The target was the bacterial RNA chaperone Hfq.

Target sequence: MSNERSLKVQDGYLNFLRRERIPVAVHFLTGMQLRGIVRGFDTYTFVLELEGTNKQVLIFKHSVLYIDPMRPVGDVVGKLMEETQQQEQARQAQQKQQQKQKRPQPKAEPARAE

Starting antibody Fv, numbered sequentially along each chain: VH: QVQLQESGPGLVKPSETLSLTCTVSGFSVSNANIHWVRQAPGKGLEWLGVIYFIGITVYNTPFTSRLTISVDTSKNQFSLKLSSVTAADTAVYYCARGRDGALDHWGQGTLVTVSS VL: EIVLTQSPDFQSVTPKEKVTITCRASQSVYKFLHWYQQKPDQSPKLLIKHASTLQSGIPSRFSGSGSGTDFTLTINSLEAEDAATYYCQQMFRYPYTFGQGTKLEIK

Here is the predicted structure of the unmutated complex.
Amino acid sequence: MSNERSLKVQDGYLNFLRRERIPVAVHFLTGMQLRGIVRGFDTYTFVLELEGTNKQVLIFKHSVLYIDPMRPVGDVVGKLMEETQQQEQARQAQQKQQQKQKRPQPKAEPARAE
Amino acid sequence: QVQLQESGPGLVKPSETLSLTCTVSGFSVSNANIHWVRQAPGKGLEWLGVIYFIGITVYNTPFTSRLTISVDTSKNQFSLKLSSVTAADTAVYYCARGRDGALDHWGQGTLVTVSS
Amino acid sequence: EIVLTQSPDFQSVTPKEKVTITCRASQSVYKFLHWYQQKPDQSPKLLIKHASTLQSGIPSRFSGSGSGTDFTLTINSLEAEDAATYYCQQMFRYPYTFGQGTKLEIK
């Protein structure tokens, strides 16, 4: 079953970092760090383009302790919650409109406006 | 007990290749981002490059054509090679461990003199 | 390339006095500025990371402050063993760069 409509903080945060090309420091459980730009992600991984190179590295999320944006990013979670709310409201309005248009009409309706 | 120690020849002839090793202990080479920094006599510090724990290297721009940083995991050793050296490459060379975004442990340094 | 300019280049200081060293970056490095101490014939030693976080084992008389482009290292009662050269370093963006150094001597 798809979770495409539910808020997933991890996916939303990662997508914000990717979309805005925020430089990040990725902190691993071992205490090591890599720096770069998030280029993409899926459920278990994300791709980091390493600073100073053209190399993209696939990182397995379970090895990561936290990701630190290297410049101020503001209230990312608050913005994501607003966007998700607005998108859900628009989707529900579109569904209502489509249900009105595709609902079976009664057979042969006489001209009643009279 | 984190330790880094540089070694190599103290004298290198112009146009030859400077070759150094950094032997580490107290941590695994797979858990090390190792930076190389040099300091010309009486001068300040110059960052040369880094090898990340995943084996990928980044070099300071003026050195990209001459510098190679590598690792030998079986010997717990990192290596620096700088080709086509001149007197301007005379310096004390340091290896240093990167952790939490800073250079938290440094080797003692090794002086390399480029002279005929 | 981000240039770090330290001030002063040299300072002769009486023991027990407060010492202030500044580091100015040519563009913002946010908090990614570190301070190192280098005594004669020794390797650099990390004092302060991320502008203000004191490294483990460093005496509390050392402190750092600042963000963005203007940073300060303070020694709040100079000891004789603090005679050294001090360097700031940015690790915000490649190439990582150091300031030119500030040499402290004891009067």

All structures and binding effects described here were computed, and none was measured experimentally.

Mutant 1, heavy-chain N33L with light-chain F32W, was predicted to be beneficial and became the incumbent. In CDR-L1, tryptophan kept the packing against target Met70, reached Arg35 and hydrogen-bonded to the Met70 backbone, which a phenylalanine ring cannot do. In CDR-H1, leucine gave up a hydrogen bond to the backbone of target Gln33. The indole may have outweighed that loss, although neither swap was tested alone.

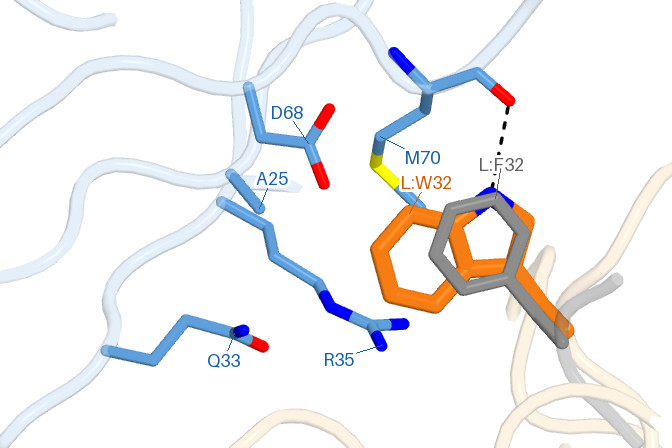
Light-chain F32W near target Arg35 and Met70, with the old side chain gray, the new one orange and target residues blue. Each close-up shows one of several predicted models, with close polar atoms joined by dashes; a bond that most other predictions lack is treated as absent in the text.

Mutant 2 combined heavy-chain S30F with light-chain W32I/M91Q and was predicted to destabilize the complex severely. It could not be placed reliably on the target, so its contacts were unknown. Isoleucine lacks the indole that had bonded to target Met70, a plausible cost, whereas light-chain Met91 had engaged target Arg35 through its backbone and heavy-chain Ser30 had been peripheral.

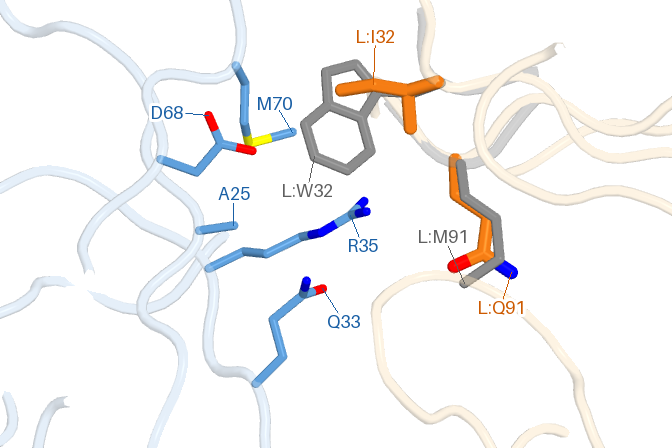
Light-chain W32I/M91Q near target Arg35 and Met70.

With heavy-chain L33I and light-chain Y30H/R93Q, mutant 3 had a much weaker modelled interaction and no dependable binding geometry. Of the replaced residues, only light-chain Tyr30 had made substantial contact, lying against target Arg71 and Pro72. The smaller histidine may have covered that loop less well.

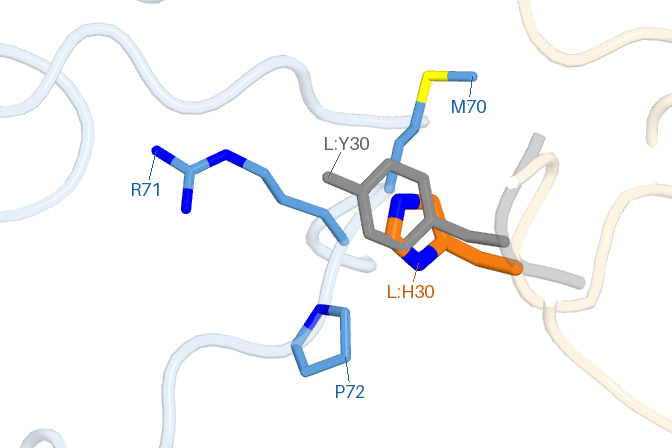
Light-chain Y30H beside target Arg71 and Pro72.

Mutant 4, heavy-chain Y52G/D100S with light-chain Y94M, was predicted to be strongly deleterious. Heavy-chain Tyr52 had rested on target Leu34 and Leu50, and light-chain Tyr94 on target Glu51 and Gly52. The new arrangement was uncertain, but glycine would offer the leucines no side chain and might loosen CDR-H2.

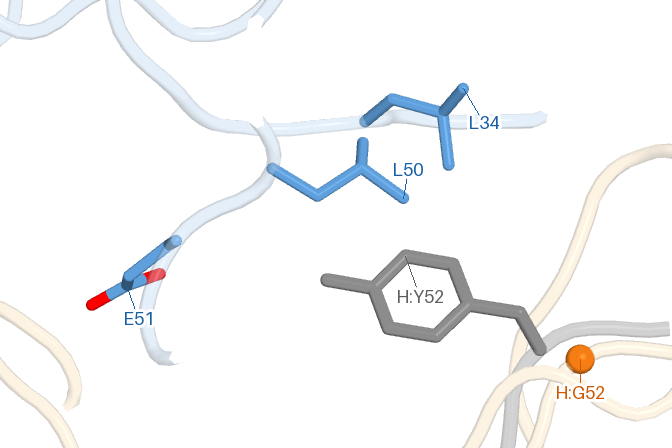
Heavy-chain Y52G laid onto the incumbent's pose, near target Leu34 and Leu50.

Heavy-chain D100H and light-chain W32V, in mutant 5, greatly weakened the modelled interaction. No trustworthy structure emerged. Heavy-chain Asp100 had only grazed the target, so the likelier cost was valine's inability to replace the indole's packing and hydrogen bond at target Met70.

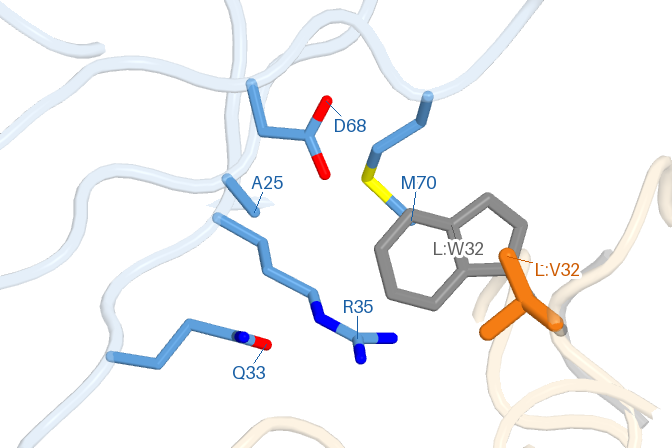
Light-chain W32V near target Arg35 and Met70.

Mutant 6 carried heavy-chain G101Q and light-chain R93K/Y94H and was also predicted to be highly deleterious. The backbones of heavy-chain Gly101 and light-chain Tyr94 had bonded to target Gln33 and Glu51, respectively. With the mutant's placement unresolved, the contacts did not explain the result.

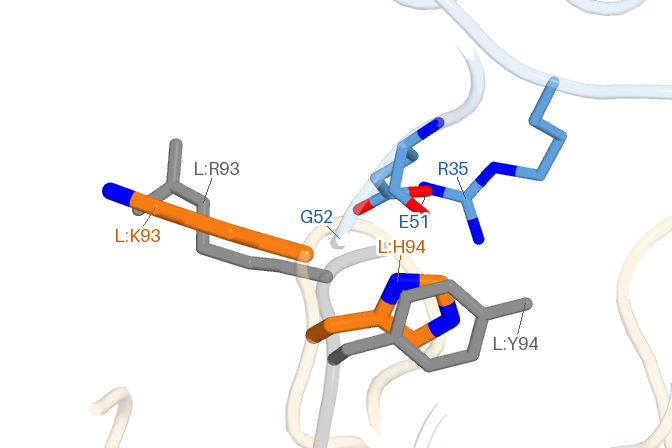
Light-chain R93K/Y94H near target Glu51 and Gly52.

Mutant 7, heavy-chain L33N/G101F with light-chain R93Y, was predicted to stabilize the complex and became the incumbent. In CDR-H3, Phe101 spread across target Ala25, Gln33, Leu34, Arg35 and Met70, probably burying a largely β-strand surface that glycine could not cover. Restored heavy-chain Asn33 regained its bond to the target Gln33 backbone, while light-chain Tyr93 made no lasting contact. The combination prevailed despite losing a salt bridge between light-chain Lys31 and target Asp68.

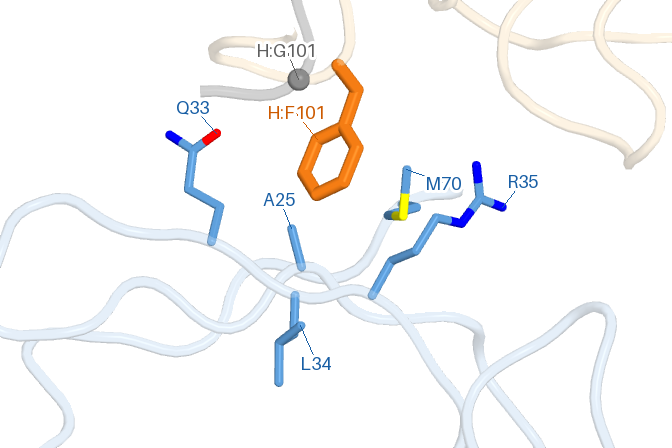
Heavy-chain G101F with target Ala25, Gln33, Leu34, Arg35 and Met70.

In mutant 8, heavy-chain A32Y and light-chain Y93R/Y94Q made the modelled interaction stronger, and all were carried into the new incumbent. In CDR-L3, Gln94 gave up tyrosine's packing on target Gly52 but bonded through its backbone to Glu51. Heavy-chain Tyr52 and light-chain Tyr96 also gained hydrogen bonds to that glutamate, suggesting a better fit around its loop. Heavy-chain Tyr32 and light-chain Arg93 made little or no contact, though indirect contributions remained possible.

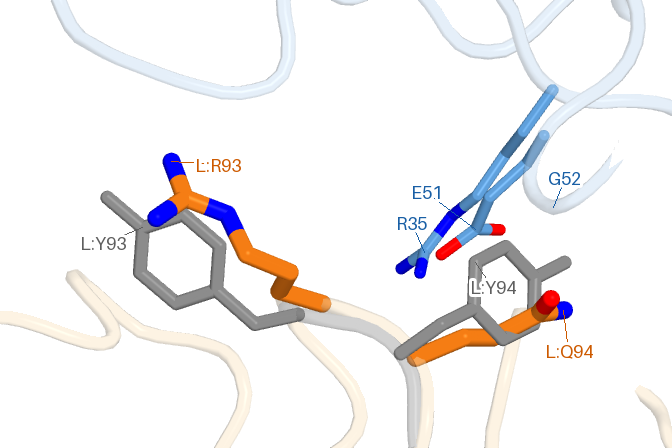
Light-chain Y93R/Y94Q near target Glu51 and Gly52.

Mutant 9, heavy-chain F53I/F101D with light-chain Y96R, was predicted to be strongly destabilizing. In CDR-H2, Ile53 lost nearly all of phenylalanine's contact with target Phe28, Met32, Gln33 and Leu34. Heavy-chain Asp101 traded broad packing for a salt bridge to target Arg35. Light-chain Arg96 paired with target Glu51 but brought positive charge close to Arg35. The new ion pairs apparently could not repay these costs.

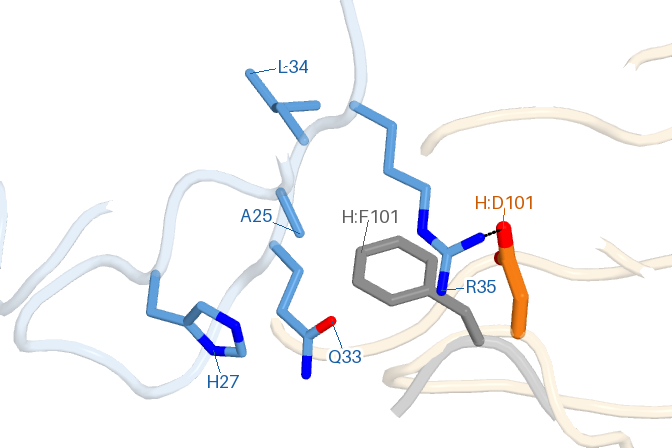
Heavy-chain F101D near target Gln33, Leu34 and Arg35.

Heavy-chain T57N/D100E/F101W, mutant 10, was predicted to be deleterious. In CDR-H3, the longer Glu100 lost aspartate's hydrogen bonds to target Gln33. Trp101 formed its own bond to that glutamine and kept most of the ring packing, but no longer met target Ala25. Heavy-chain position 57 stayed marginal, so the cost probably lay in the enlarged CDR-H3 residues.

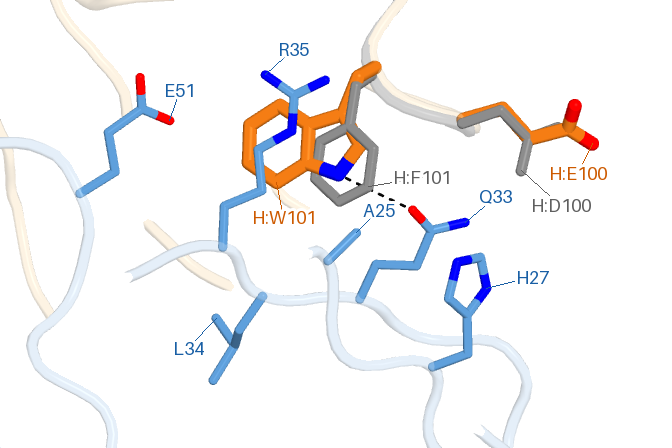
Heavy-chain D100E/F101W near target Ala25, Gln33 and Arg35.

Mutant 11 joined heavy-chain F101D to light-chain F92Y/Q94Y, and the modelled interaction became far weaker. Aspartate again paired with target Arg35 while abandoning Ala25, Gln33 and Leu34, and neighbouring hydrogen bonds to Gln33 disappeared. The new light-chain tyrosines added contact with target Pro23 and Gly52, which seemed too little to compensate.

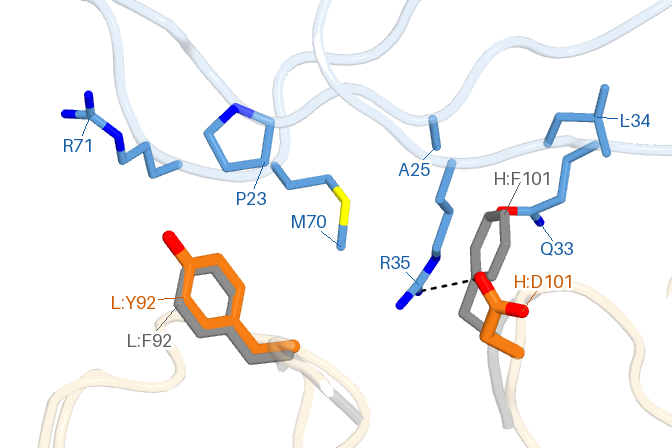
Heavy-chain F101D and light-chain F92Y near target Pro23, Arg35 and Met70.

For mutant 12, heavy-chain F53S with light-chain Y30A/Y96W, a large destabilization was predicted. Each swap removed something. Serine retained only Met32 of the target's hydrophobic patch, alanine no longer reached target Pro72, and tryptophan lost the hydrogen bond that tyrosine had made to target Glu51. Their separate costs could not be distinguished.

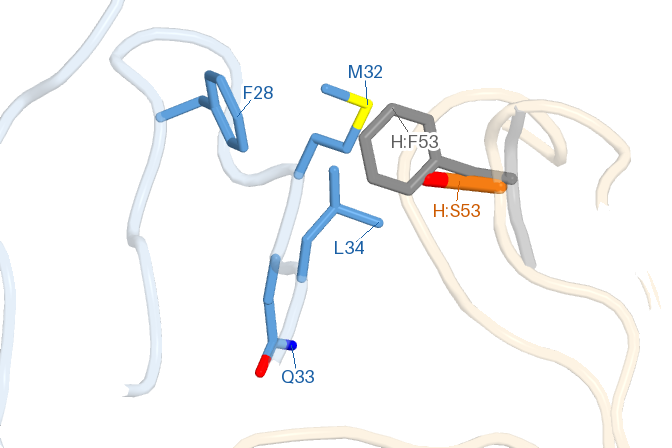
Heavy-chain F53S near target Phe28, Met32 and Leu34.

Mutant 13, heavy-chain F53M/I56Q, weakened the modelled interaction. Methionine preserved packing on target Met32, Gln33 and Leu34 but missed Phe28, suggesting that a flexible hydrophobic chain only partly replaced the ring. Glutamine kept isoleucine's contacts with target Leu50 and Lys55 and added Thr53, although its polar amide may have suited the leucine less well.

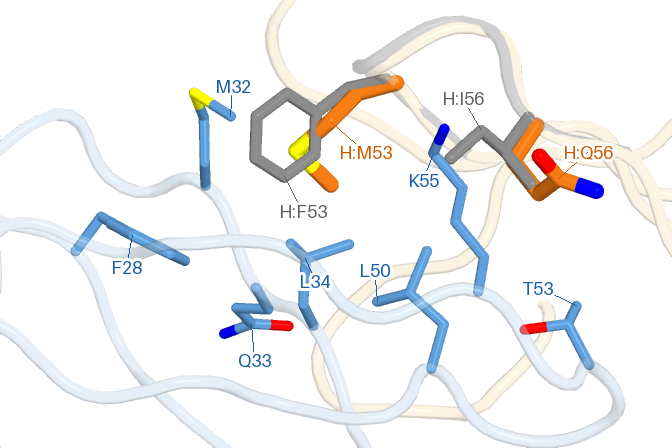
Heavy-chain F53M/I56Q near target Phe28, Leu34, Leu50 and Lys55.

Heavy-chain F53L/V58N with light-chain W32F, mutant 14, was predicted to be severely deleterious. Leucine reached only target Met32, so hydrophobicity alone appeared insufficient at heavy-chain position 53. Light-chain Phe32 still lay against target Met70 but could not bond to its backbone. These losses came alongside a new hydrogen bond from heavy-chain Asn58 to the target Gly52 backbone.

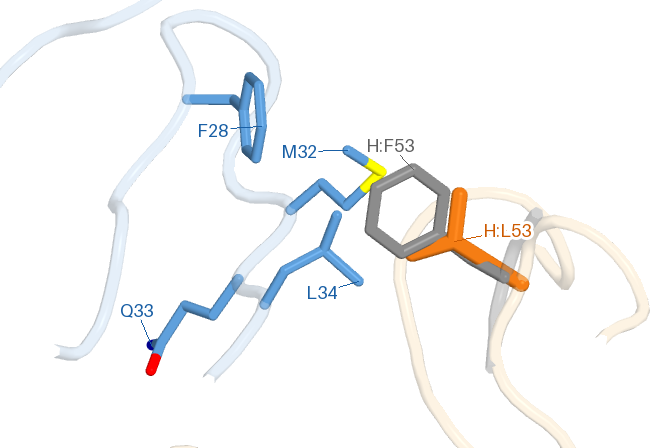
Heavy-chain F53L near target Phe28, Met32 and Leu34.

Mutant 15, heavy-chain V58N/R99Y with light-chain W32F, was predicted to destabilize the complex. The bond to target Gly52 was again gained and that to Met70 lost, while heavy-chain Tyr99 merely brushed target Gly31. Heavy-chain Asn33 and Asp100 also lost bonds to target Gln33. The decline was milder than in mutant 14, consistent with a benefit from keeping heavy-chain Phe53, though the mutants also differed at position 99.

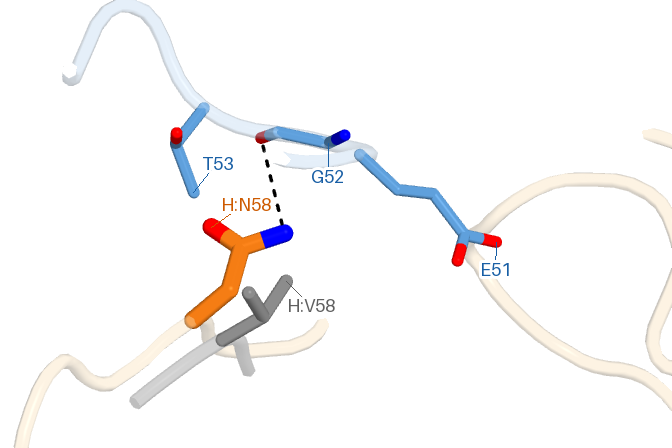
Heavy-chain V58N beside target Glu51, Gly52 and Thr53.

In mutant 16, heavy-chain V58N/F101E and light-chain Q94T left the modelled interaction much weaker. Like aspartate, glutamate formed a salt bridge with target Arg35 and surrendered the rest of the ring's footprint. The new asparagine and threonine both bonded to target Glu51, but polar contacts on this loop seemed a poor substitute for covering the strands.

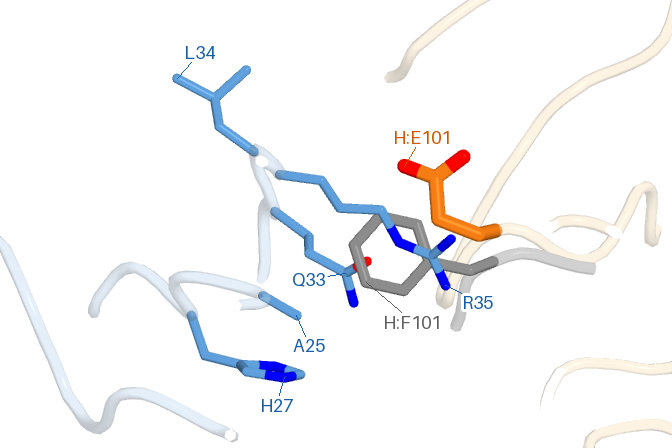
Heavy-chain F101E near target Ala25, Gln33 and Arg35.

Mutant 17 paired heavy-chain R99E with light-chain W32F/Q94Y and was predicted to be strongly deleterious. The glutamate found no stable partner, and the phenylalanine lacked the bond to target Met70. Light-chain Tyr94 regained packing on target Gly52, yet heavy-chain hydrogen bonds to target Gln33 and Glu51 were lost. The local changes did not readily explain so large a decline, which may have reflected a wider shift of the interface.

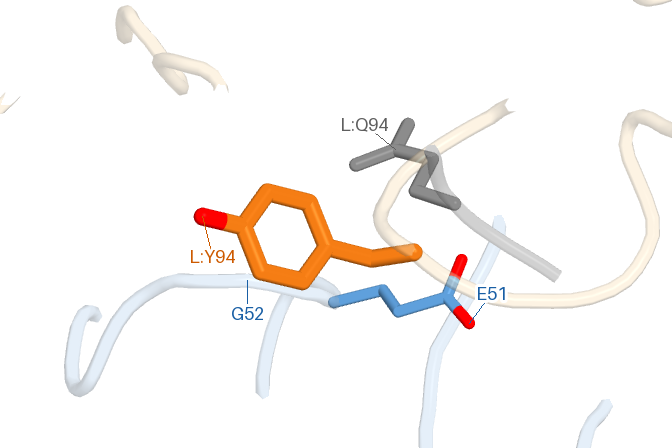
Light-chain Q94Y beside target Glu51 and Gly52.

Mutant 18, heavy-chain R99Y/F101W with light-chain W32E, gave a weaker modelled interaction. Light-chain Glu32 exchanged its predecessor's hold on target Met70 for a salt bridge to Arg35. Heavy-chain Trp101 again missed target Ala25, and heavy-chain Asn33 and Asp100 lost their bonds to target Gln33. Retaining an aromatic ring in CDR-H3 may have limited the damage.

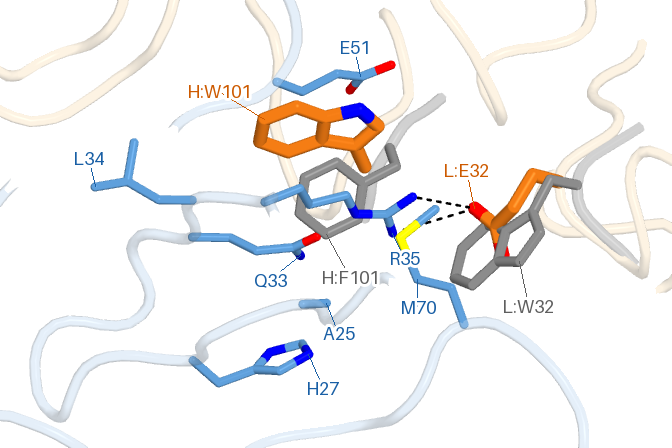
Heavy-chain F101W and light-chain W32E near target Gln33, Arg35 and Met70.

Mutant 8 was the best design overall and was predicted to bind far better than the start, from which it differed by heavy-chain A32Y/G101F and light-chain F32W/Y94Q.

Final sequence: VH: QVQLQESGPGLVKPSETLSLTCTVSGFSVSNYNIHWVRQAPGKGLEWLGVIYFIGITVYNTPFTSRLTISVDTSKNQFSLKLSSVTAADTAVYYCARGRDFALDHWGQGTLVTVSS VL: EIVLTQSPDFQSVTPKEKVTITCRASQSVYKWLHWYQQKPDQSPKLLIKHASTLQSGIPSRFSGSGSGTDFTLTINSLEAEDAATYYCQQMFRQPYTFGQGTKLEIK

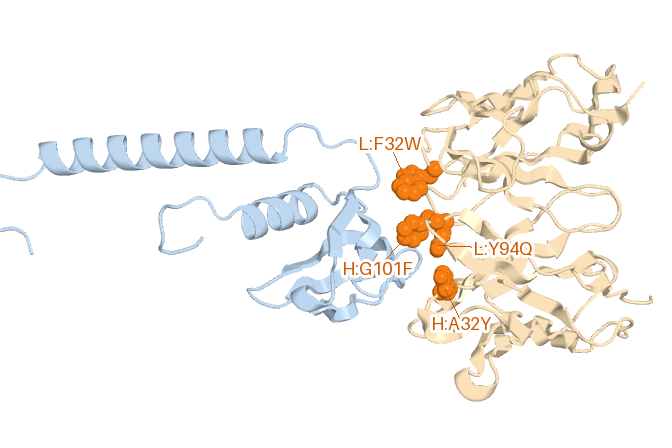
The final complex, with the target pale blue, the binder pale orange and side chains that differ from the start as orange spheres.

The predictions favored aromatic cover of the Hfq strands, bordered by hydrogen bonds. Phenylalanine was preferred at heavy-chain position 53, against target Phe28, Met32 and Leu34, and at heavy-chain position 101, across target Ala25 and Gln33 to Arg35. Light-chain Trp32 supplied both a ring and a hydrogen-bond donor to target Met70, while light-chain Tyr30 covered the adjoining Arg71 and Pro72. The short polar heavy-chain Asn33 and Asp100 held target Gln33, and heavy-chain Tyr52 joined light-chain Gln94 and Tyr96 around target Glu51.

The predictions disfavored nonaromatic residues at heavy-chain position 53, acids at heavy-chain position 101 and loss of the light-chain indole. No mutant that traded aromatic packing for a salt bridge to target Arg35 came out ahead. Because every mutant combined several swaps, these preferences remained inferences from recurring patterns.